Minibinder designs against a universal stress protein

The target was a universal stress protein from Desulfocapsaceae.

Target sequence: MKNIKRVLIGVDLSDYSKETIESALTLTKGVEREFLILNVINVQDIEATPLEKSEVPKEDNVEKYITTTRVARLLKIEQMLEEYFPANRDKIKIIFRVGNPYKKILETVEEENVDLVVIASKGRSNLIGTLHGSTAENVFRHSPVPVLCVRRGATARPETADRNR

Starting binder: NDWPGPIRVENPEGKKEVEKMFKKTRKEVKEKGITDPKSIRKIILKGTAKFMAKHPDDITIDLSKFLKELKKLQ

The two are predicted to dock like this:
Amino acid sequence: MKNIKRVLIGVDLSDYSKETIESALTLTKGVEREFLILNVINVQDIEATPLEKSEVPKEDNVEKYITTTRVARLLKIEQMLEEYFPANRDKIKIIFRVGNPYKKILETVEEENVDLVVIASKGRSNLIGTLHGSTAENVFRHSPVPVLCVRRGATARPETADRNR
Amino acid sequence: NDWPGPIRVENPEGKKEVEKMFKKTRKEVKEKGITDPKSIRKIILKGTAKFMAKHPDDITIDLSKFLKELKKLQ
Repeated sequence: MKNIKRVLIGVDLSDYSKETIESALTLTKGVEREFLILNVINVQDIEATPLEKSEVPKEDNVEKYITTTRVARLLKIEQMLEEYFPANRDKIKIIFRVGNPYKKILETVEEENVDLVVIASKGRSNLIGTLHGSTAENVFRHSPVPVLCVRRGATARPETADRNR
Repeated sequence: NDWPGPIRVENPEGKKEVEKMFKKTRKEVKEKGITDPKSIRKIILKGTAKFMAKHPDDITIDLSKFLKELKKLQ
């Protein structure tokens, strides 16, 4: 019988990321497991970055966006782990990729011999009011391993200003 | 798929830079007598961020392996 030893956690640093990590760690409490946090710089975000009009982005500009964004994300992830999950920090690896989020998740499952994927049902760019985001839907449809889709808890709310909905 | 160091990158030039960074970190920790895991983690993070600022390549970070190696120096 195959045990779940390696857990991949998709983290896009949205309002859902803390709960996603927490759910993965809580599910496996009491069993020694390896955790891989995957952050993907979405190519759509690169293409949306303001550049000179009518020009294809220069390779150096794309690389600077990647390196700058990834450093900021590393610092945010490390701060989150130190603040909320210090006991688990030494069991967590952090993986950075560039590309389509769901494709990179699936590629990482294969490359790292992942046994379980944990992702939020919605991410950074998903519309409020939809049931599932496109990343979660595609991972669920195509994953060769079990997928845990984490939904926001009843008491959770967006970090944005509108709390009276 | 086990990577022997705490930072995995496929680019040959990047591998050399990672090796230089960790040699420098080991020397700093030993010379300054730093034994606090939180302080060691901060030094590793600073070096990792400097590397990532220069190299857009795919990267995997496993700081637990680096901490284990530094403890062997004590």

All structures and changes in binding described here were computed, not measured.

Mutant 1. The first swaps were I40M + H55W. The binder's I40, in helix 2, had no steady target contact, while its loop residue H55 hydrogen-bonded to target R70 through the backbone. With both swaps in, predicted affinity rose, and this mutant became the parent, the best design so far and the base for further swaps. M40 still made no steady contact and W55 kept the bond. Elsewhere, binder L63 gained packing against target E78, and binder D62 lost its salt bridge to target K93. These contacts did not clearly explain the gain.

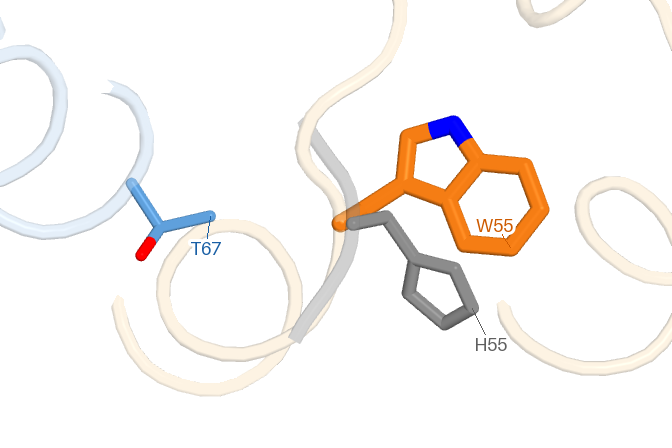
H55W near target T67, with the old side chain gray, the new one orange and target residues blue. In every panel, a dashed line is a polar contact in that particular model; only those that persist from model to model count as bonds in the text.

Mutant 2. In M52L + T60I, the helix 2 methionine had rested on target R70, L74 and F96, and the strand threonine on target I95. The prediction was tighter binding than the parent's, and both swaps were carried forward. L52 kept the same partners and I60 reached target K93 as well as I95, although binder I59 lost a backbone hydrogen bond to target R97. Isoleucine suits a strand and offers more nonpolar surface than threonine, which may have helped, but neither swap was tested alone.

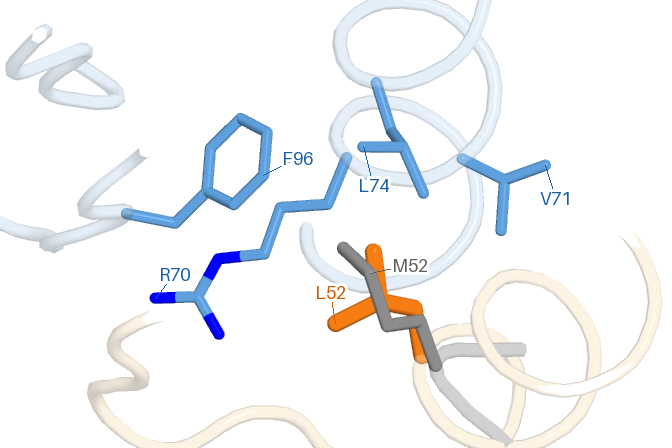
M52L with target R70, V71, L74 and F96.

Mutant 3. E13K + T48V changed a helix 1 residue with no steady target contact and a helix 2 residue lying against target L74. Predicted binding stayed about level, so the parent was retained. K13 made no steady contact either, and V48 still met L74. Valine is close to threonine in shape, suggesting that the hydroxyl mattered little here.

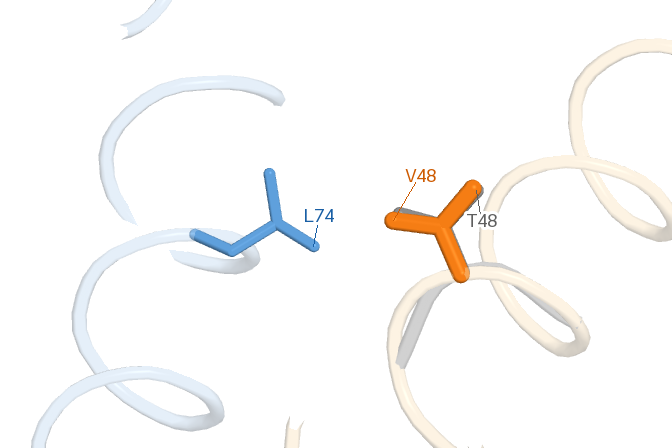
T48V beside target L74.

Mutant 4. The swaps were N11S + K38R + D57R. Binder N11, in a loop, had no steady contact, K38 in helix 2 only grazed target E82, and loop residue D57 made a backbone hydrogen bond to target R70. Grafting all three onto the parent improved its modelled grip, giving a new parent. R38 formed a salt bridge with E82, R57 kept the backbone bond, and S11 stayed clear of the target. Binder P56 also gained packing on target I66. Arginine's longer reach toward E82 was a plausible cause, though the credit could not be divided.

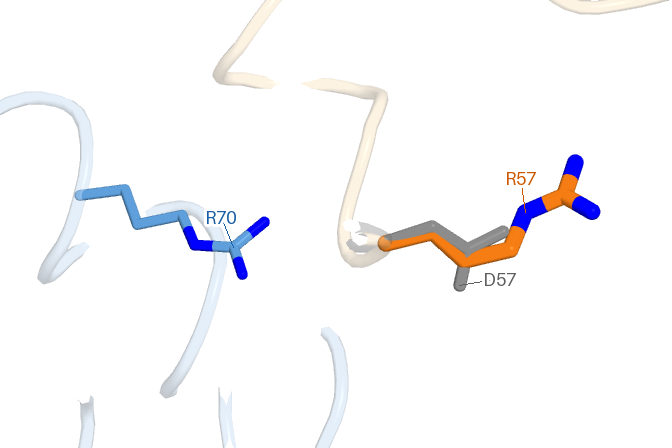
D57R beside target R70.

Mutant 5. L45K + A53W + D62Y altered two helix 2 positions and a loop. L45 had packed against target L74, L75 and E78, A53 had a backbone hydrogen bond to target T67, and D62 lay against target K93. With these installed, the design was predicted to be a far inferior binder and was dropped. It could not be placed confidently on the target. A charge facing two leucines may have been costly, as may either bulky aromatic.

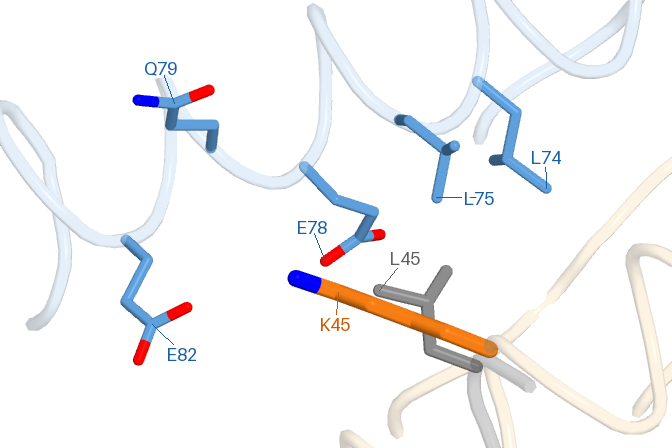
L45K with target L74, L75, E78, Q79 and E82.

Mutant 6. L45E + L52I + K54Q all fell in helix 2, where L45 covered target L74, L75 and E78, L52 covered target R70, L74 and F96, and K54 brushed target T67. This sequence bound far more loosely in the prediction and was set aside. E45 had no steady contact, I52 traded its packing for a backbone hydrogen bond to R70, and Q54 still only brushed T67. Binder R41 lost its contacts with target E78 and R89, while binder E10 came near the like-charged target E112. New packing by binder I59 and I61 did not compensate. Both charges tried at position 45 had now appeared in losing mutants, consistent with a need for a nonpolar side chain.

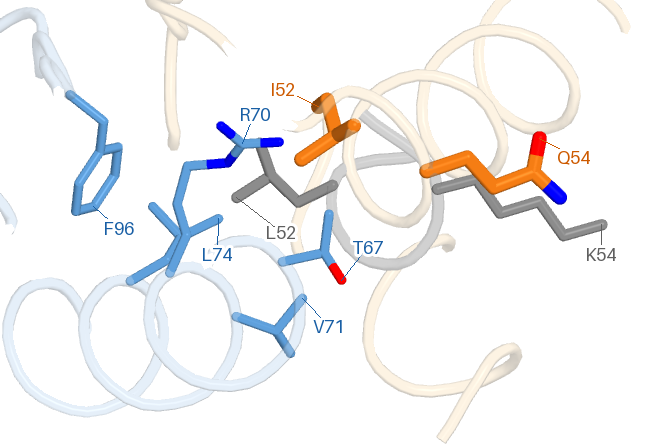
L52I + K54Q with target T67, R70, V71, L74 and F96.

Mutant 7. In A49V + L52F + D62N, the helix 2 alanine had lightly touched target V71 and L74, L52 had sat on target R70, L74 and F96, and D62 on target K93. Computed affinity fell sharply, and the parent stood. No reliable bound arrangement emerged. Enlarging two residues on the same helix face may have crowded the target's helix, though D62N could also have contributed.

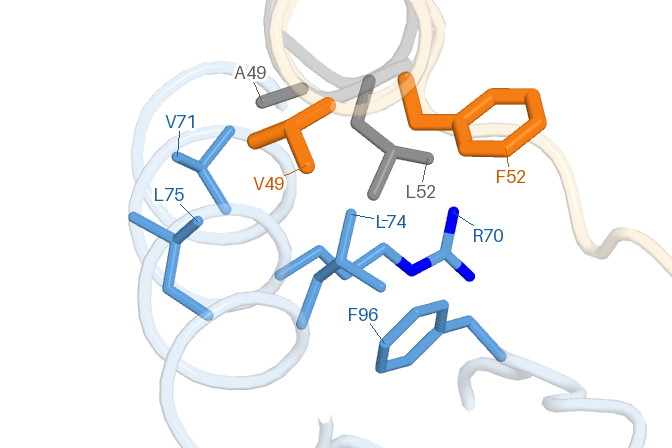
L52F + A49V laid onto the parent's pose, with target R70, V71, L74, L75 and F96.

Mutant 8. R8E + P56I changed two loop residues. R8 had formed a salt bridge with target E112, and P56 had nestled against target E63, I66 and T67 while its backbone bonded to target R70. The pair was predicted to bind much more weakly and was not kept. Its position on the target was uncertain. E8 would face another acid, and losing proline's ring could loosen the loop, so either swap might have been responsible.

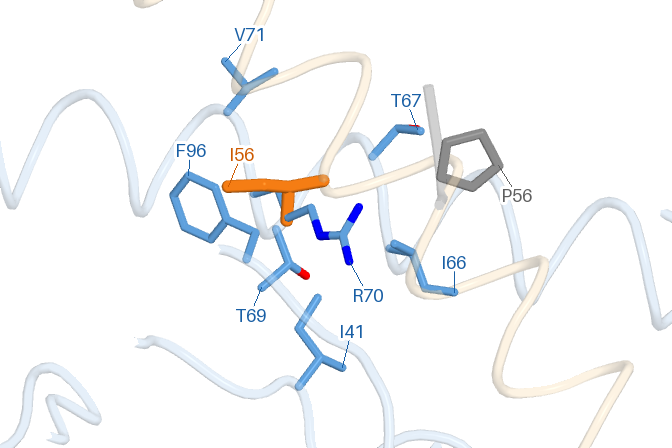
P56I laid onto the parent's pose, with target I41, I66, T67, T69, R70, V71 and F96.

Mutant 9. The swaps were R41A + A49L + D62Q. In the parent, helix 2 residue R41 made a salt bridge to target E78 and lay against target R89 despite their like charges. A49 skimmed target V71 and L74, and D62 touched target K93. Predicted binding was far lower, so the parent remained. With no dependable model of the complex, the cause was unclear, but alanine could not make the salt bridge and leucine may have been too large at position 49.

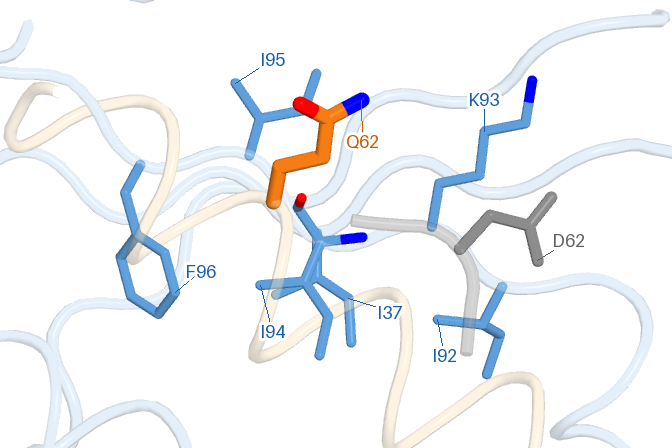
D62Q laid onto the parent's pose, with target I37, I92, K93, I94, I95 and F96.

Mutant 10. R41N + D58E + S64E replaced three polar residues. R41 had paired with target E78, and loop residue D58 with both target R70 and R97. S64, in helix 3, had hydrogen-bonded to the backbone of target R89 and touched target D90. These swaps greatly loosened the modelled grip and were discarded. The mutant found no convincing placement. Asparagine lacked the charge for E78, the longer E58 may have fitted poorly between the arginines, and E64 may have repelled D90.

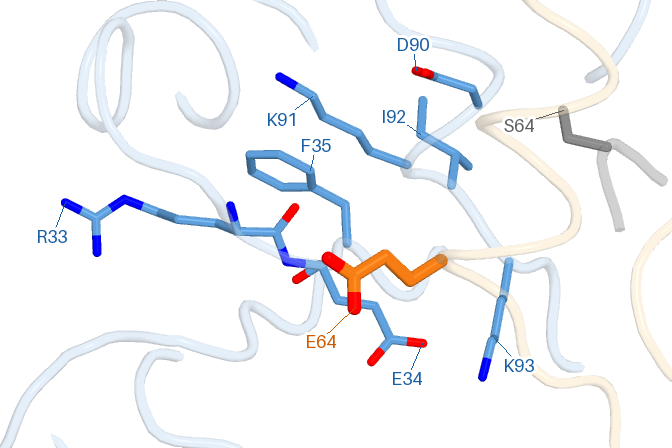
S64E laid onto the parent's pose, with target R33, E34, F35, D90, K91, I92 and K93.

Mutant 11. A49F + L52M replaced the alanine that skimmed target V71 and L74 and restored the original methionine over target R70, L74 and F96. The result was a much poorer predicted binder, and the parent was kept. F49 packed against target V71, L74 and L75, M52 added V71 to its partners, and binder I61 reached L74. However, binder L45 lost L74 and L75, and binder T48 lost L74. Since earlier parents had accommodated M52, the likelier cause was the phenyl ring propping helix 2 away from the target.

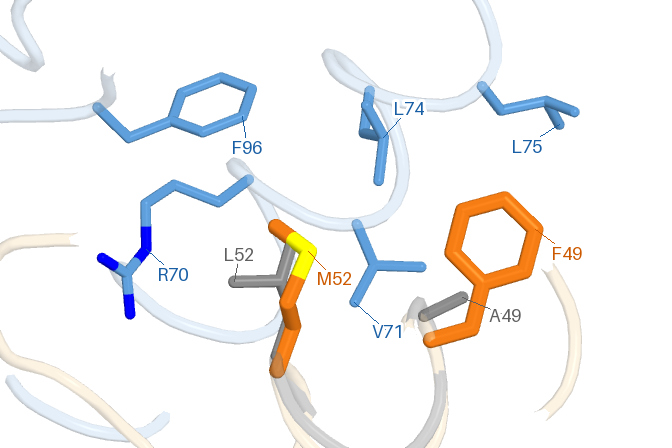
L52M + A49F with target R70, V71, L74, L75 and F96.

Mutant 12. In D58W + I60M, the aspartate had bridged target R70 and R97, and the strand isoleucine had covered target K93 and I95. Binding was predicted to be far looser, and neither swap was kept. No trustworthy complex was obtained. Tryptophan could not replace the two salt bridges, and flexible methionine may have supported the strand less well.

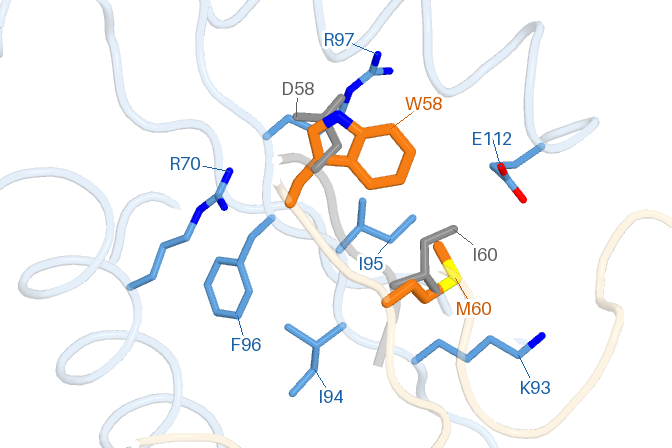
D58W + I60M laid onto the parent's pose, with target R70, K93, I94, I95, F96, R97 and E112.

Mutant 13. D58A + I60T put smaller side chains at the same sites, opposite target R70 and R97 and target K93 and I95. Expected affinity dropped steeply, leaving the parent in place. A58 touched R97 but made neither salt bridge, T60 touched only I95, and binder P56 lost target I66. Threonine had served in earlier parents, so the missing charge was the stronger suspect, although it was not isolated.

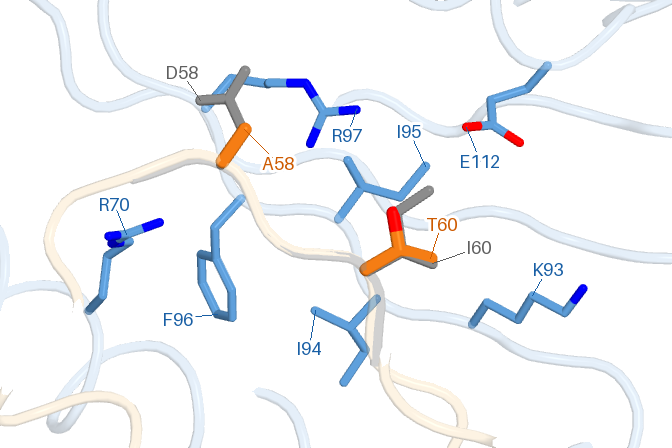
I60T + D58A with target R70, K93, I94, I95, F96, R97 and E112.

Mutant 14. R41W + W55E + P56F changed the partner of target E78 and two loop residues whose backbones bonded to target R70, with P56 also touching target E63, I66 and T67. Computed binding was much lower, and the mutant was dropped. W41 lay against target R89 without a salt bridge, and E55 only grazed T67 and R70. F56 kept its hydrogen bond and its packing on E63 and I66, but lost T67. Weakened anchoring at both sites probably added up.

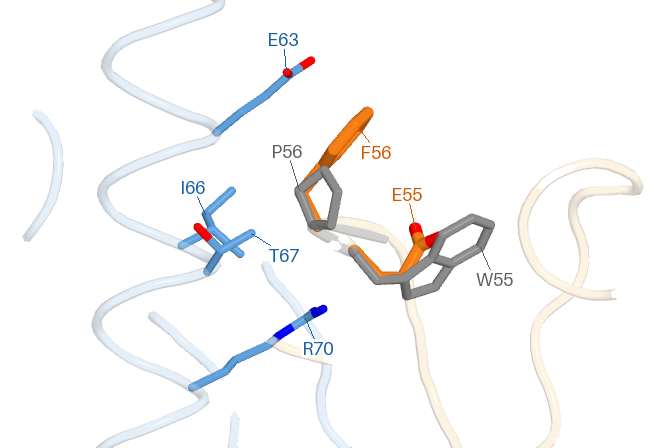
P56F + W55E with target E63, I66, T67 and R70.

Mutant 15. I59P + I60T lay in the binder's strand, where I59 packed on target F96 and paired with it backbone to backbone, and I60 covered target K93 and I95. The predicted grip weakened severely, so the parent stayed. The binding geometry was left unresolved. Proline lacks a backbone NH and distorts strands, making it a likelier cause than the previously tolerated threonine.

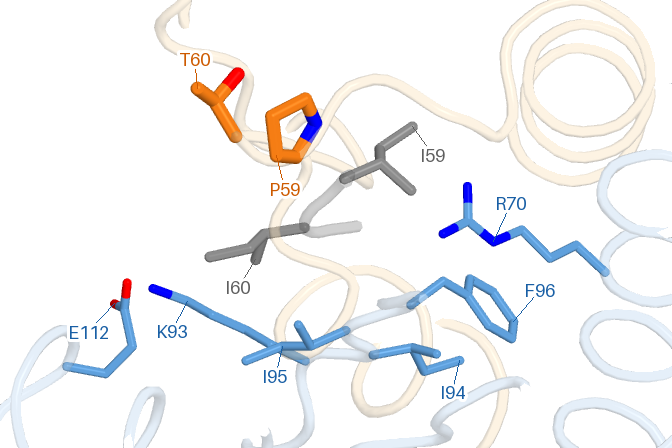
I59P + I60T laid onto the parent's pose, with target R70, K93, I94, I95, F96 and E112.

Mutant 16. In K54A + S64A, the lysine had brushed target T67, and the serine had touched target D90 and bonded to the backbone of target R89. The mutant was predicted to be a far weaker binder and was not adopted. A54 had no steady contact, A64 kept D90 but lost the hydrogen bond, and binder I60 lost target K93. The serine hydroxyl may have anchored this end of the interface, though these small contact changes did not fully explain so large a drop.

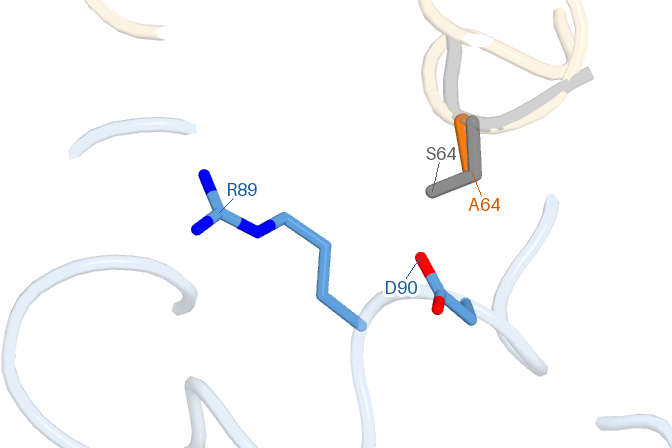
S64A with target R89 and D90.

The best design overall was mutant 4, carrying N11S + K38R + I40M + M52L + H55W + D57R + T60I. It had a confidently modelled interface and was predicted to bind far better than the starting binder.

Final binder: NDWPGPIRVESPEGKKEVEKMFKKTRKEVKEKGITDPRSMRKIILKGTAKFLAKWPRDIIIDLSKFLKELKKLQ

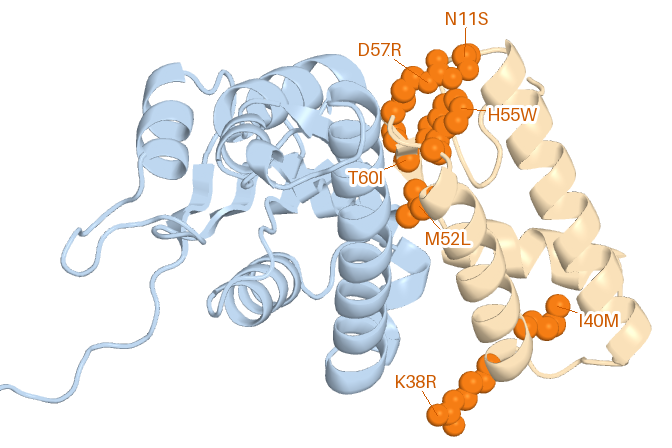
The whole final complex, with the target pale blue, the binder pale orange and side chains that differ from the start as orange spheres.

The predictions favored a binder that laid helix 2 across target L74, L75 and F96, with leucines at binder positions 45 and 52, threonine or valine at 48 and a small alanine at 49. They also favored an intact strand, with binder I59 and I61 pairing with the backbones of target F96 and I94, and nonpolar I60 over target K93 and I95. Around this core, the preferred design had arginines at binder 8, 38 and 41 facing target E112, E82 and E78, and an aspartate at 58 between target R70 and R97. Binder P56 held the loop against the target's helix, and S64 bonded to the backbone of target R89.

The predictions argued against charge at binder 45, bulk at 49, proline in the strand, and replacing R41, P56, D58 or S64. Those swaps all came in combination, so each warning remains an inference about its position.